The binding site on this MoaD/ThiS family protein from Nitrososphaerota posed a mixed chemical problem. Its strands offered valine, isoleucine and leucine side chains to cover, while the adjoining loops carried polar groups that would need new partners once shielded from water.

Target sequence: MMAVHEDSMIKVSVDYVALIADLMSKHREIIELPRGSSVKDLINKLVARSNGLKDILQEIGVIVIVNGLSSKSNKVLNDGDKVVLLPPASGG

Starting antibody Fv: VH: EVQLVESGGGVVQPGRSLRLSCAASGFSLSTSATHWVRQAPGRGLEWVAVIEVNEDDKHYVDSVKGRFTISRDNSKNTLYLQMNSLRAEDTAVYFCASRFFKDGKFYEYWGQGTLVTVSS VL: DIQMTQSPSSLSASVGDRVTITCRASQSINYNLNWYQQKPGKAPNLLIFAASYLQSGVPSRFSGSGSGTEFTLTISSLQPEDFAAYYCLQDGEDSHTFGQGTRLEIK

All structures and binding effects described here were predicted by computation, not measured. Numbering runs sequentially along each chain, and antibody residues are labelled heavy or light.

At the start, heavy Phe101, heavy Phe106, light Tyr31 and light Tyr53 covered the hydrophobic strands. Heavy Glu52 formed a salt bridge with target Lys75, while light Asn32 and light Asp91 hydrogen-bonded to target Ser70. This design served as the first lead.

### Variant 1: CDR-L3

Light Asp91Asn was strongly disfavored by the calculation. The aspartate had hydrogen-bonded to target Ser70, and a neutral amide may have been a weaker partner in this background. No reliable complex was predicted, so that remained an inference.

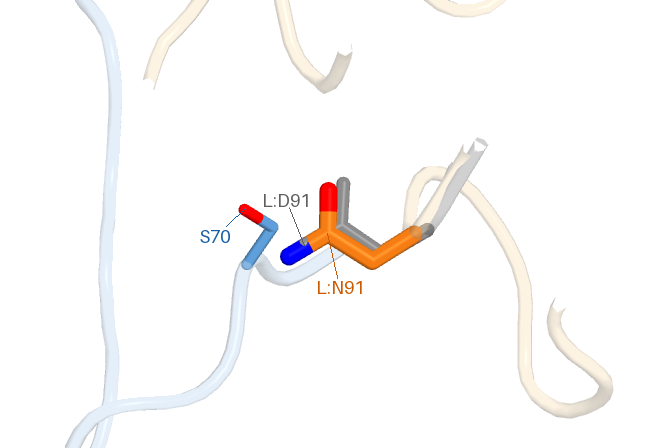
Light Asp91Asn is overlaid on the lead's pose near target Ser70, with the old side chain gray, the new one orange and the target blue. Each close-up shows one of several predicted models, with close polar atoms joined by dashes; the text counts only contacts that most of the models share.

### Variant 2: CDR-L1 and L2

Light Asn32Phe/Tyr53Arg ranked lower than the current lead. The phenylalanine lay against target Ser70, Ser71 and Lys72 but gave up the hydrogen bond to Ser70. The arginine kept the tyrosine's contact with target Leu86 and its bond to the Pro87 backbone. Elsewhere, new backbone hydrogen bonds appeared and light Tyr31 lost target Pro88; the gains apparently did not cover the losses.

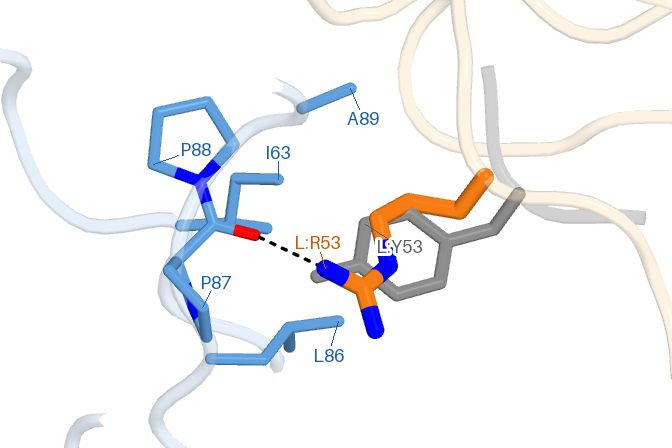
Light Tyr53Arg is shown with target Ile63, Leu86 and Pro87.

### Variant 3: CDR-H1

Heavy Ser32Ala ranked about level with the current lead and was not kept. Serine had only grazed target Asn67 and alanine made no lasting contact, so the hydroxyl seemed dispensable.

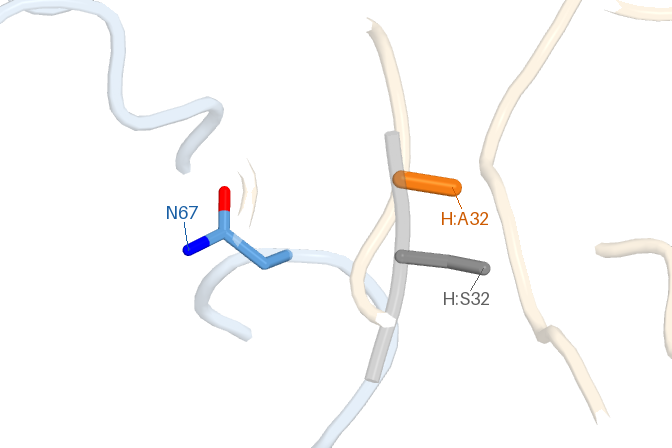
Heavy Ser32Ala is shown near target Asn67.

### Variant 4: CDR-H2 and L2

Heavy Asp57Asn/light Tyr53Trp was a poorer predicted binder. The antibody adopted a different pose, with heavy Asn57 bonding to the backbone of target Ser25. The tryptophan met target Ile63 and Ala89, replacing the tyrosine's Leu86 contact and Pro87 hydrogen bond. Either mutation could have caused the shift.

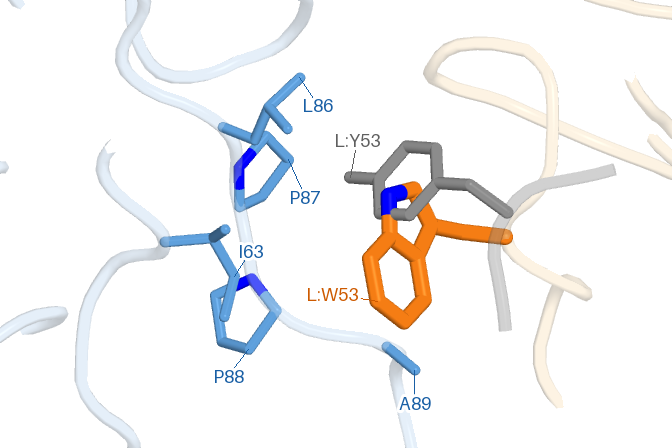
Light Tyr53Trp appears beside target Ile63, Leu86, Pro87 and Ala89.

### Variant 5: CDR-H2 and L3

Heavy Asn54Asp/light Asp91Asn ranked far lower, and no dependable pose emerged. The pair added a charge where heavy Asn54 had touched target Asn78 and removed one beside target Ser70. Light Asp91Asn alone had already fared badly, leaving the heavy mutation's effect unknown.

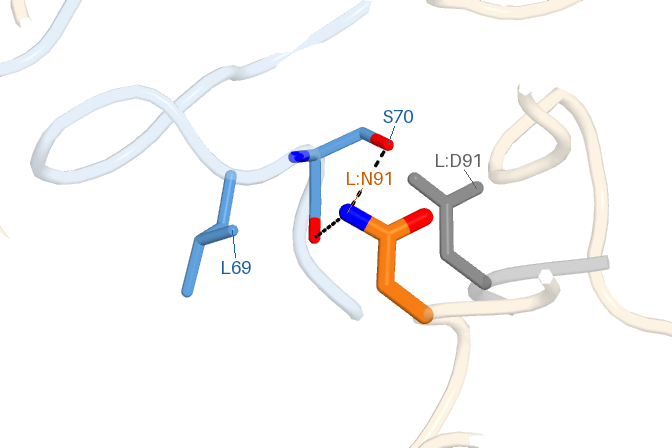
Light Asp91Asn is shown with target Leu69 and Ser70.

### Variant 6: CDR-L1

The calculation disfavored light Tyr31Arg. Both side chains rested against target Ile63 and Pro88, so no lost contact explained the drop. A flat ring plausibly suited these nonpolar partners better than a flexible, charged chain.

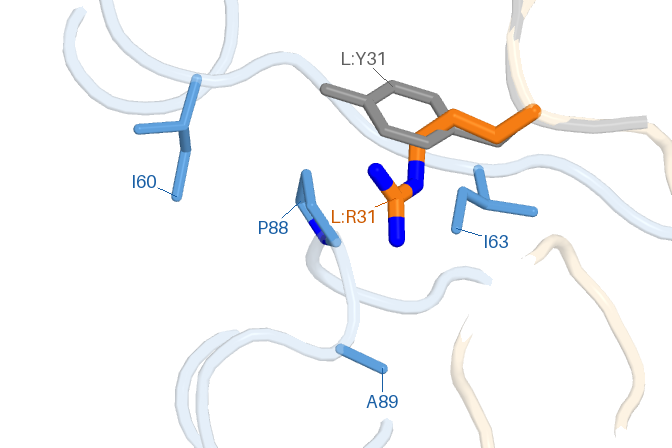
Light Tyr31Arg appears among target Ile60, Ile63, Pro88 and Ala89.

### Variant 7: CDR-H2 and L2

Heavy Asp57Asn/light Tyr53Ile was a much poorer predicted binder and could not be placed reliably. Isoleucine has no hydroxyl to bond to the backbone of target Pro87, which may have mattered. Heavy Asp57 had been only marginally in contact, but its mutation was never tested alone.

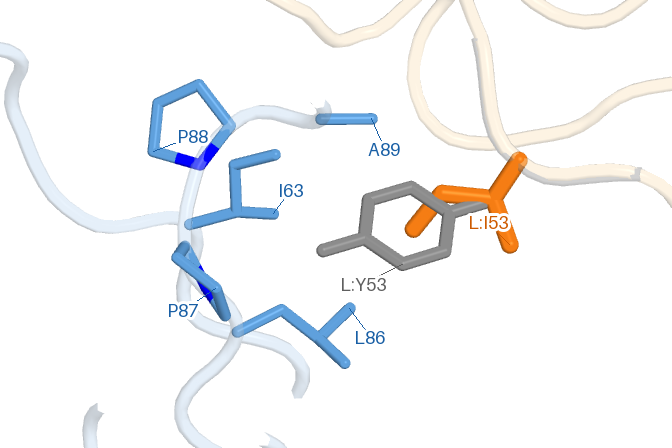
Light Tyr53Ile is overlaid on the lead's pose beside target Ile63, Leu86 and Pro87.

### Variant 8: CDR-H3 and L1

Heavy Phe106Ile/light Tyr31Phe ranked lower. The isoleucine lost the ring's packing against target Ile65, Val84 and Leu86, and heavy Phe101 lost target Asp15. Light Phe31 still met target Ile63 and Pro88, making the heavy mutation the likelier cause, though an unproven one.

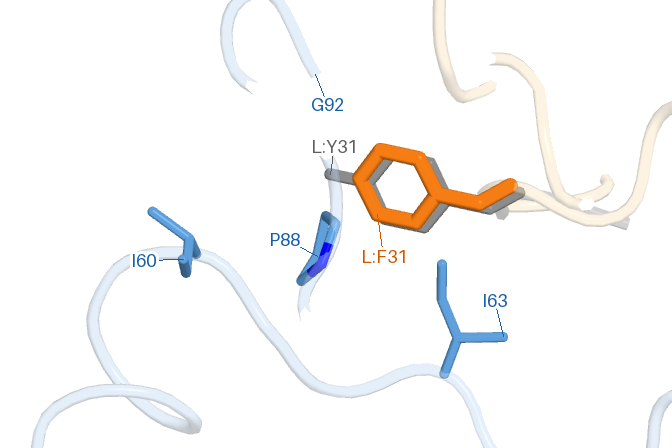
Light Tyr31Phe is shown with target Ile60, Ile63 and Pro88.

### Variant 9: CDR-H3

Heavy Phe100Val left the ranking essentially unchanged and was not carried forward. Neither side chain held a persistent target contact, which probably explained the tolerance.

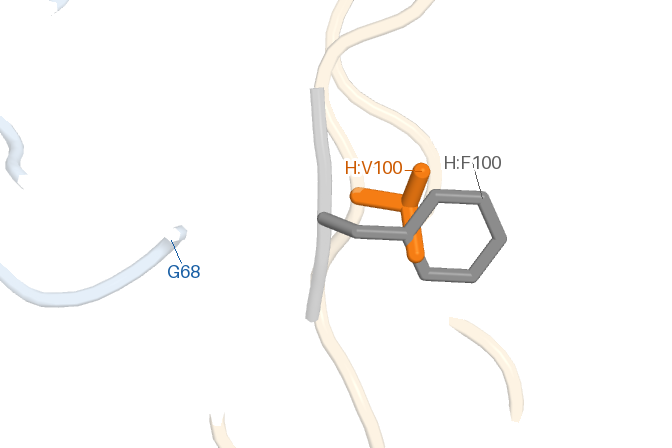
Heavy Phe100Val is shown near target Gly68.

### Variant 10: CDR-H2 and L1

The calculation strongly disfavored heavy Asn54Gln/light Tyr31Ile and gave no trustworthy complex. The pair lengthened an amide beside target Asn78 and replaced the ring over target Ile63 and Pro88 with a branched chain. Either change might have spoiled the fit.

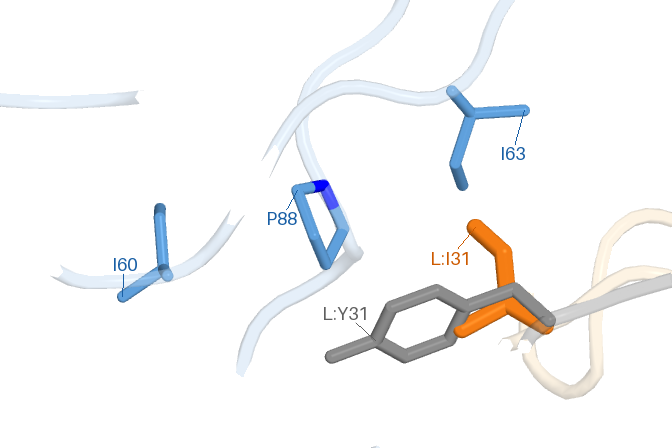
Light Tyr31Ile is overlaid on the lead's pose near target Ile60, Ile63 and Pro88.

### Variant 11: CDR-H1 and H3

Heavy Ser32Ala/Arg99Thr ranked higher and became the current lead. The contacts offered little explanation: before and after, both positions skimmed target Asn67, and heavy 99 also skimmed Gly68. Since the alanine alone had been neutral, the threonine or the combination was probably responsible, perhaps by removing a bulky, charged group from beside the loop.

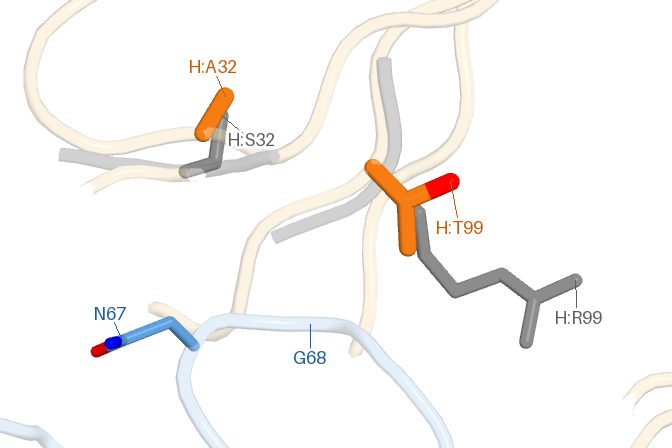
Heavy Ser32Ala/Arg99Thr appears beside target Asn67 and Gly68.

### Variant 12: CDR-H1 and H2

Heavy Thr34Met/Asp57Leu was a better predicted binder, and both mutations joined the current lead. Heavy Asp57 had by then formed a salt bridge with target Lys75, which leucine merely brushed, and heavy Phe101 lost target Asp15. These losses did not explain a gain. Heavy 34 had no stable target contact in either form, so methionine may have helped packing within the antibody, but neither mutation was isolated.

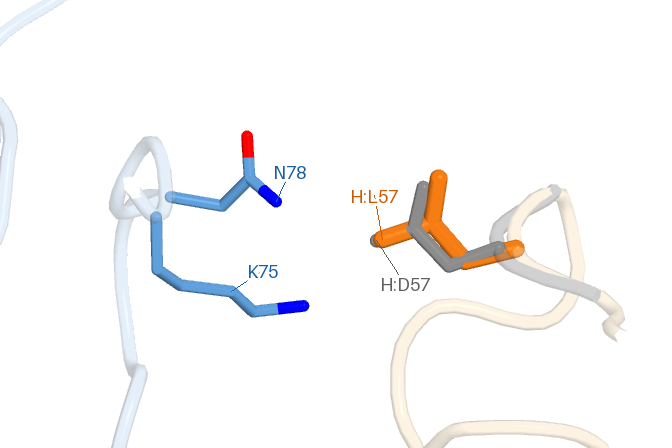
Heavy Asp57Leu is shown with target Lys75 and Asn78.

### Variant 13: CDR-L1 and L2

Light Asn32Asp/Tyr53Asp ranked far lower, without a credible pose. In the current lead, the asparagine bonded to target Ser70, while the tyrosine covered target Leu86, Pro87 and Ala89 and bonded to the Pro87 backbone. Losing the ring and burying carboxylates, which are costly to strip of water, could both have contributed.

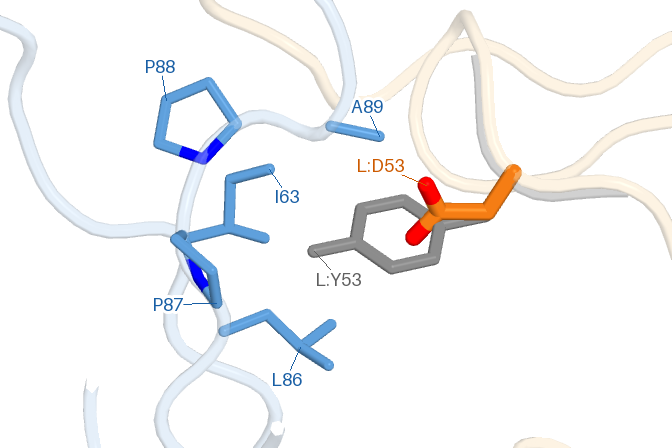
Light Tyr53Asp is overlaid on the lead's pose beside target Leu86, Pro87 and Ala89.

### Variant 14: CDR-H3

Heavy Thr99Lys/Asp103Glu was strongly disfavored, and its placement was uncertain. In the current lead, heavy Thr99 hydrogen-bonded to the backbone of target Gly68, and heavy Asp103 formed a salt bridge with target Arg28. Lysine restored a long cation like the earlier arginine and may have crowded the loop, although the longer acid could also have hurt.

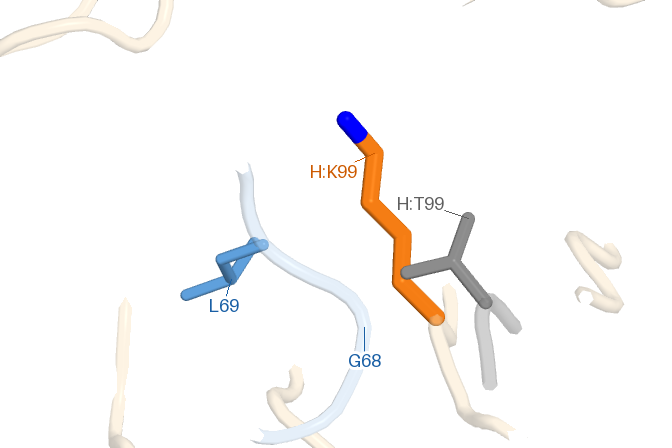
Heavy Thr99Lys appears near target Gly68 and Leu69.

### Variant 15: CDR-H3

Heavy Phe101Trp was favored by the calculation and became the current lead. Both rings contacted target Val17, Ile65, Val84 and Leu86. With the partners unchanged, the larger indole presumably covered the same hydrophobic patch more fully.

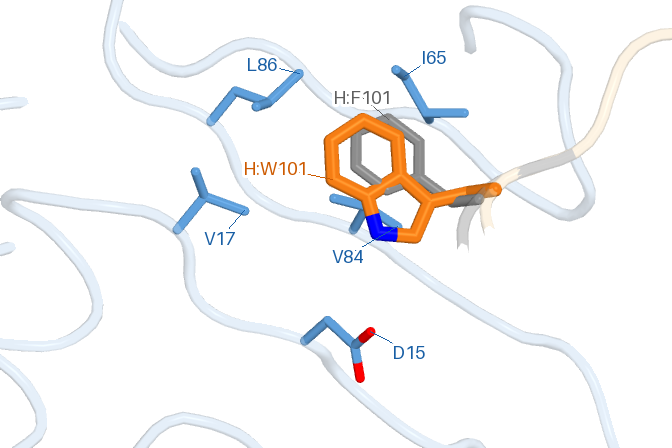
Heavy Phe101Trp is shown with target Val17, Ile65, Val84 and Leu86.

### Variant 16: CDR-L1 and L3

Light Asn30Gly/Asp91Asn ranked about the same as the current lead and was not adopted. Light 30 made no sustained contact either way, and light Asn91 only grazed target Ser70, losing the hydrogen bond. The contrast with variant 1 suggested that the accumulated heavy mutations had made this bond less important, or that the glycine compensated.

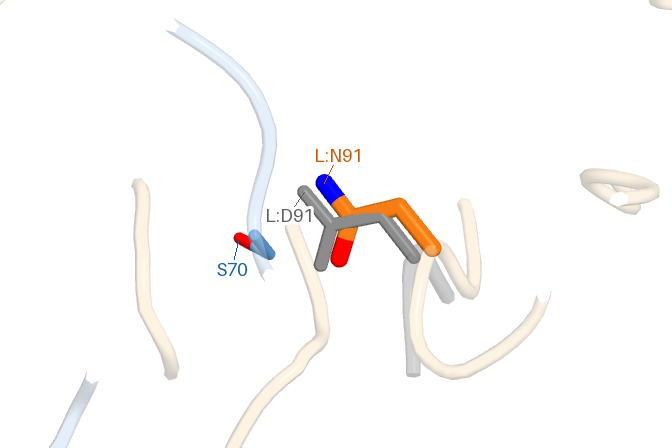
Light Asp91Asn is shown beside target Ser70.

### Variant 17: CDR-H1

Heavy Ser28Ala/Leu29Ile was a comparable predicted binder, so the current lead stood. Neither position steadily engaged the target before or after, consistent with the lack of effect.

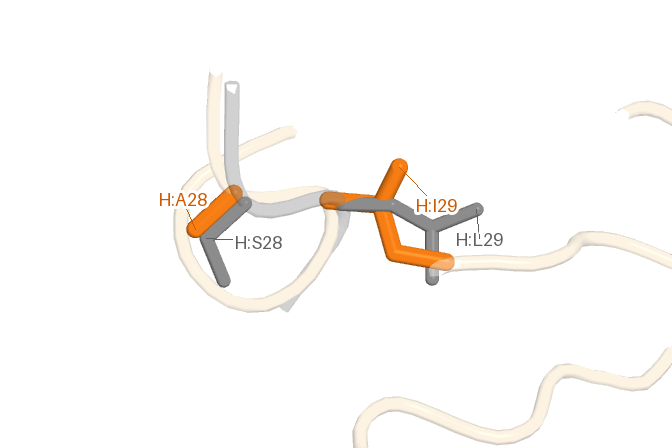
Heavy Ser28Ala/Leu29Ile is shown with no target residue close enough to draw.

### What the predictions favored

The best design was variant 15, carrying heavy Ser32Ala/Thr34Met/Asp57Leu/Arg99Thr/Phe101Trp. It ranked far higher than the start, with a confidently predicted interface.

Final sequence: VH: EVQLVESGGGVVQPGRSLRLSCAASGFSLSTAAMHWVRQAPGRGLEWVAVIEVNEDLKHYVDSVKGRFTISRDNSKNTLYLQMNSLRAEDTAVYFCASTFWKDGKFYEYWGQGTLVTVSS VL: DIQMTQSPSSLSASVGDRVTITCRASQSINYNLNWYQQKPGKAPNLLIFAASYLQSGVPSRFSGSGSGTEFTLTISSLQPEDFAAYYCLQDGEDSHTFGQGTRLEIK

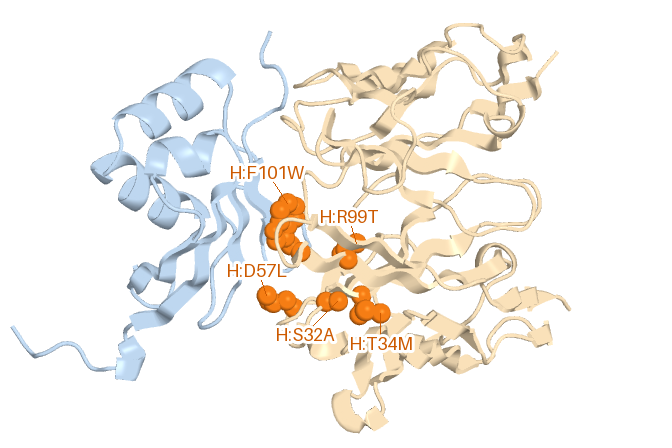
The final complex is shown with the target pale blue, the antibody pale orange and the mutated side chains as orange spheres.

The predictions favored aromatic cover for the hydrophobic surface. That meant tryptophan at heavy 101 over target Val17, Ile65, Val84 and Leu86, tyrosine at light 31 over target Ile63 and Pro88, and tyrosine at light 53, which combined packing against target Leu86 with a bond to the Pro87 backbone. Heavy Phe106 also seemed worth keeping, although it ended up against target Gly68.

Along the target's loops, the favored design used a small threonine at heavy 99 to bond to the Gly68 backbone, heavy Ala33 and Val50 against Leu69, and heavy Glu52 to pair with Lys75. Aspartate at light 91 was the safer partner for target Ser70, though its importance depended on the background.

The calculations argued against long cations at heavy 99, arginine at light 31 and, on the evidence of paired mutations only, replacing light Asn32 or Tyr53.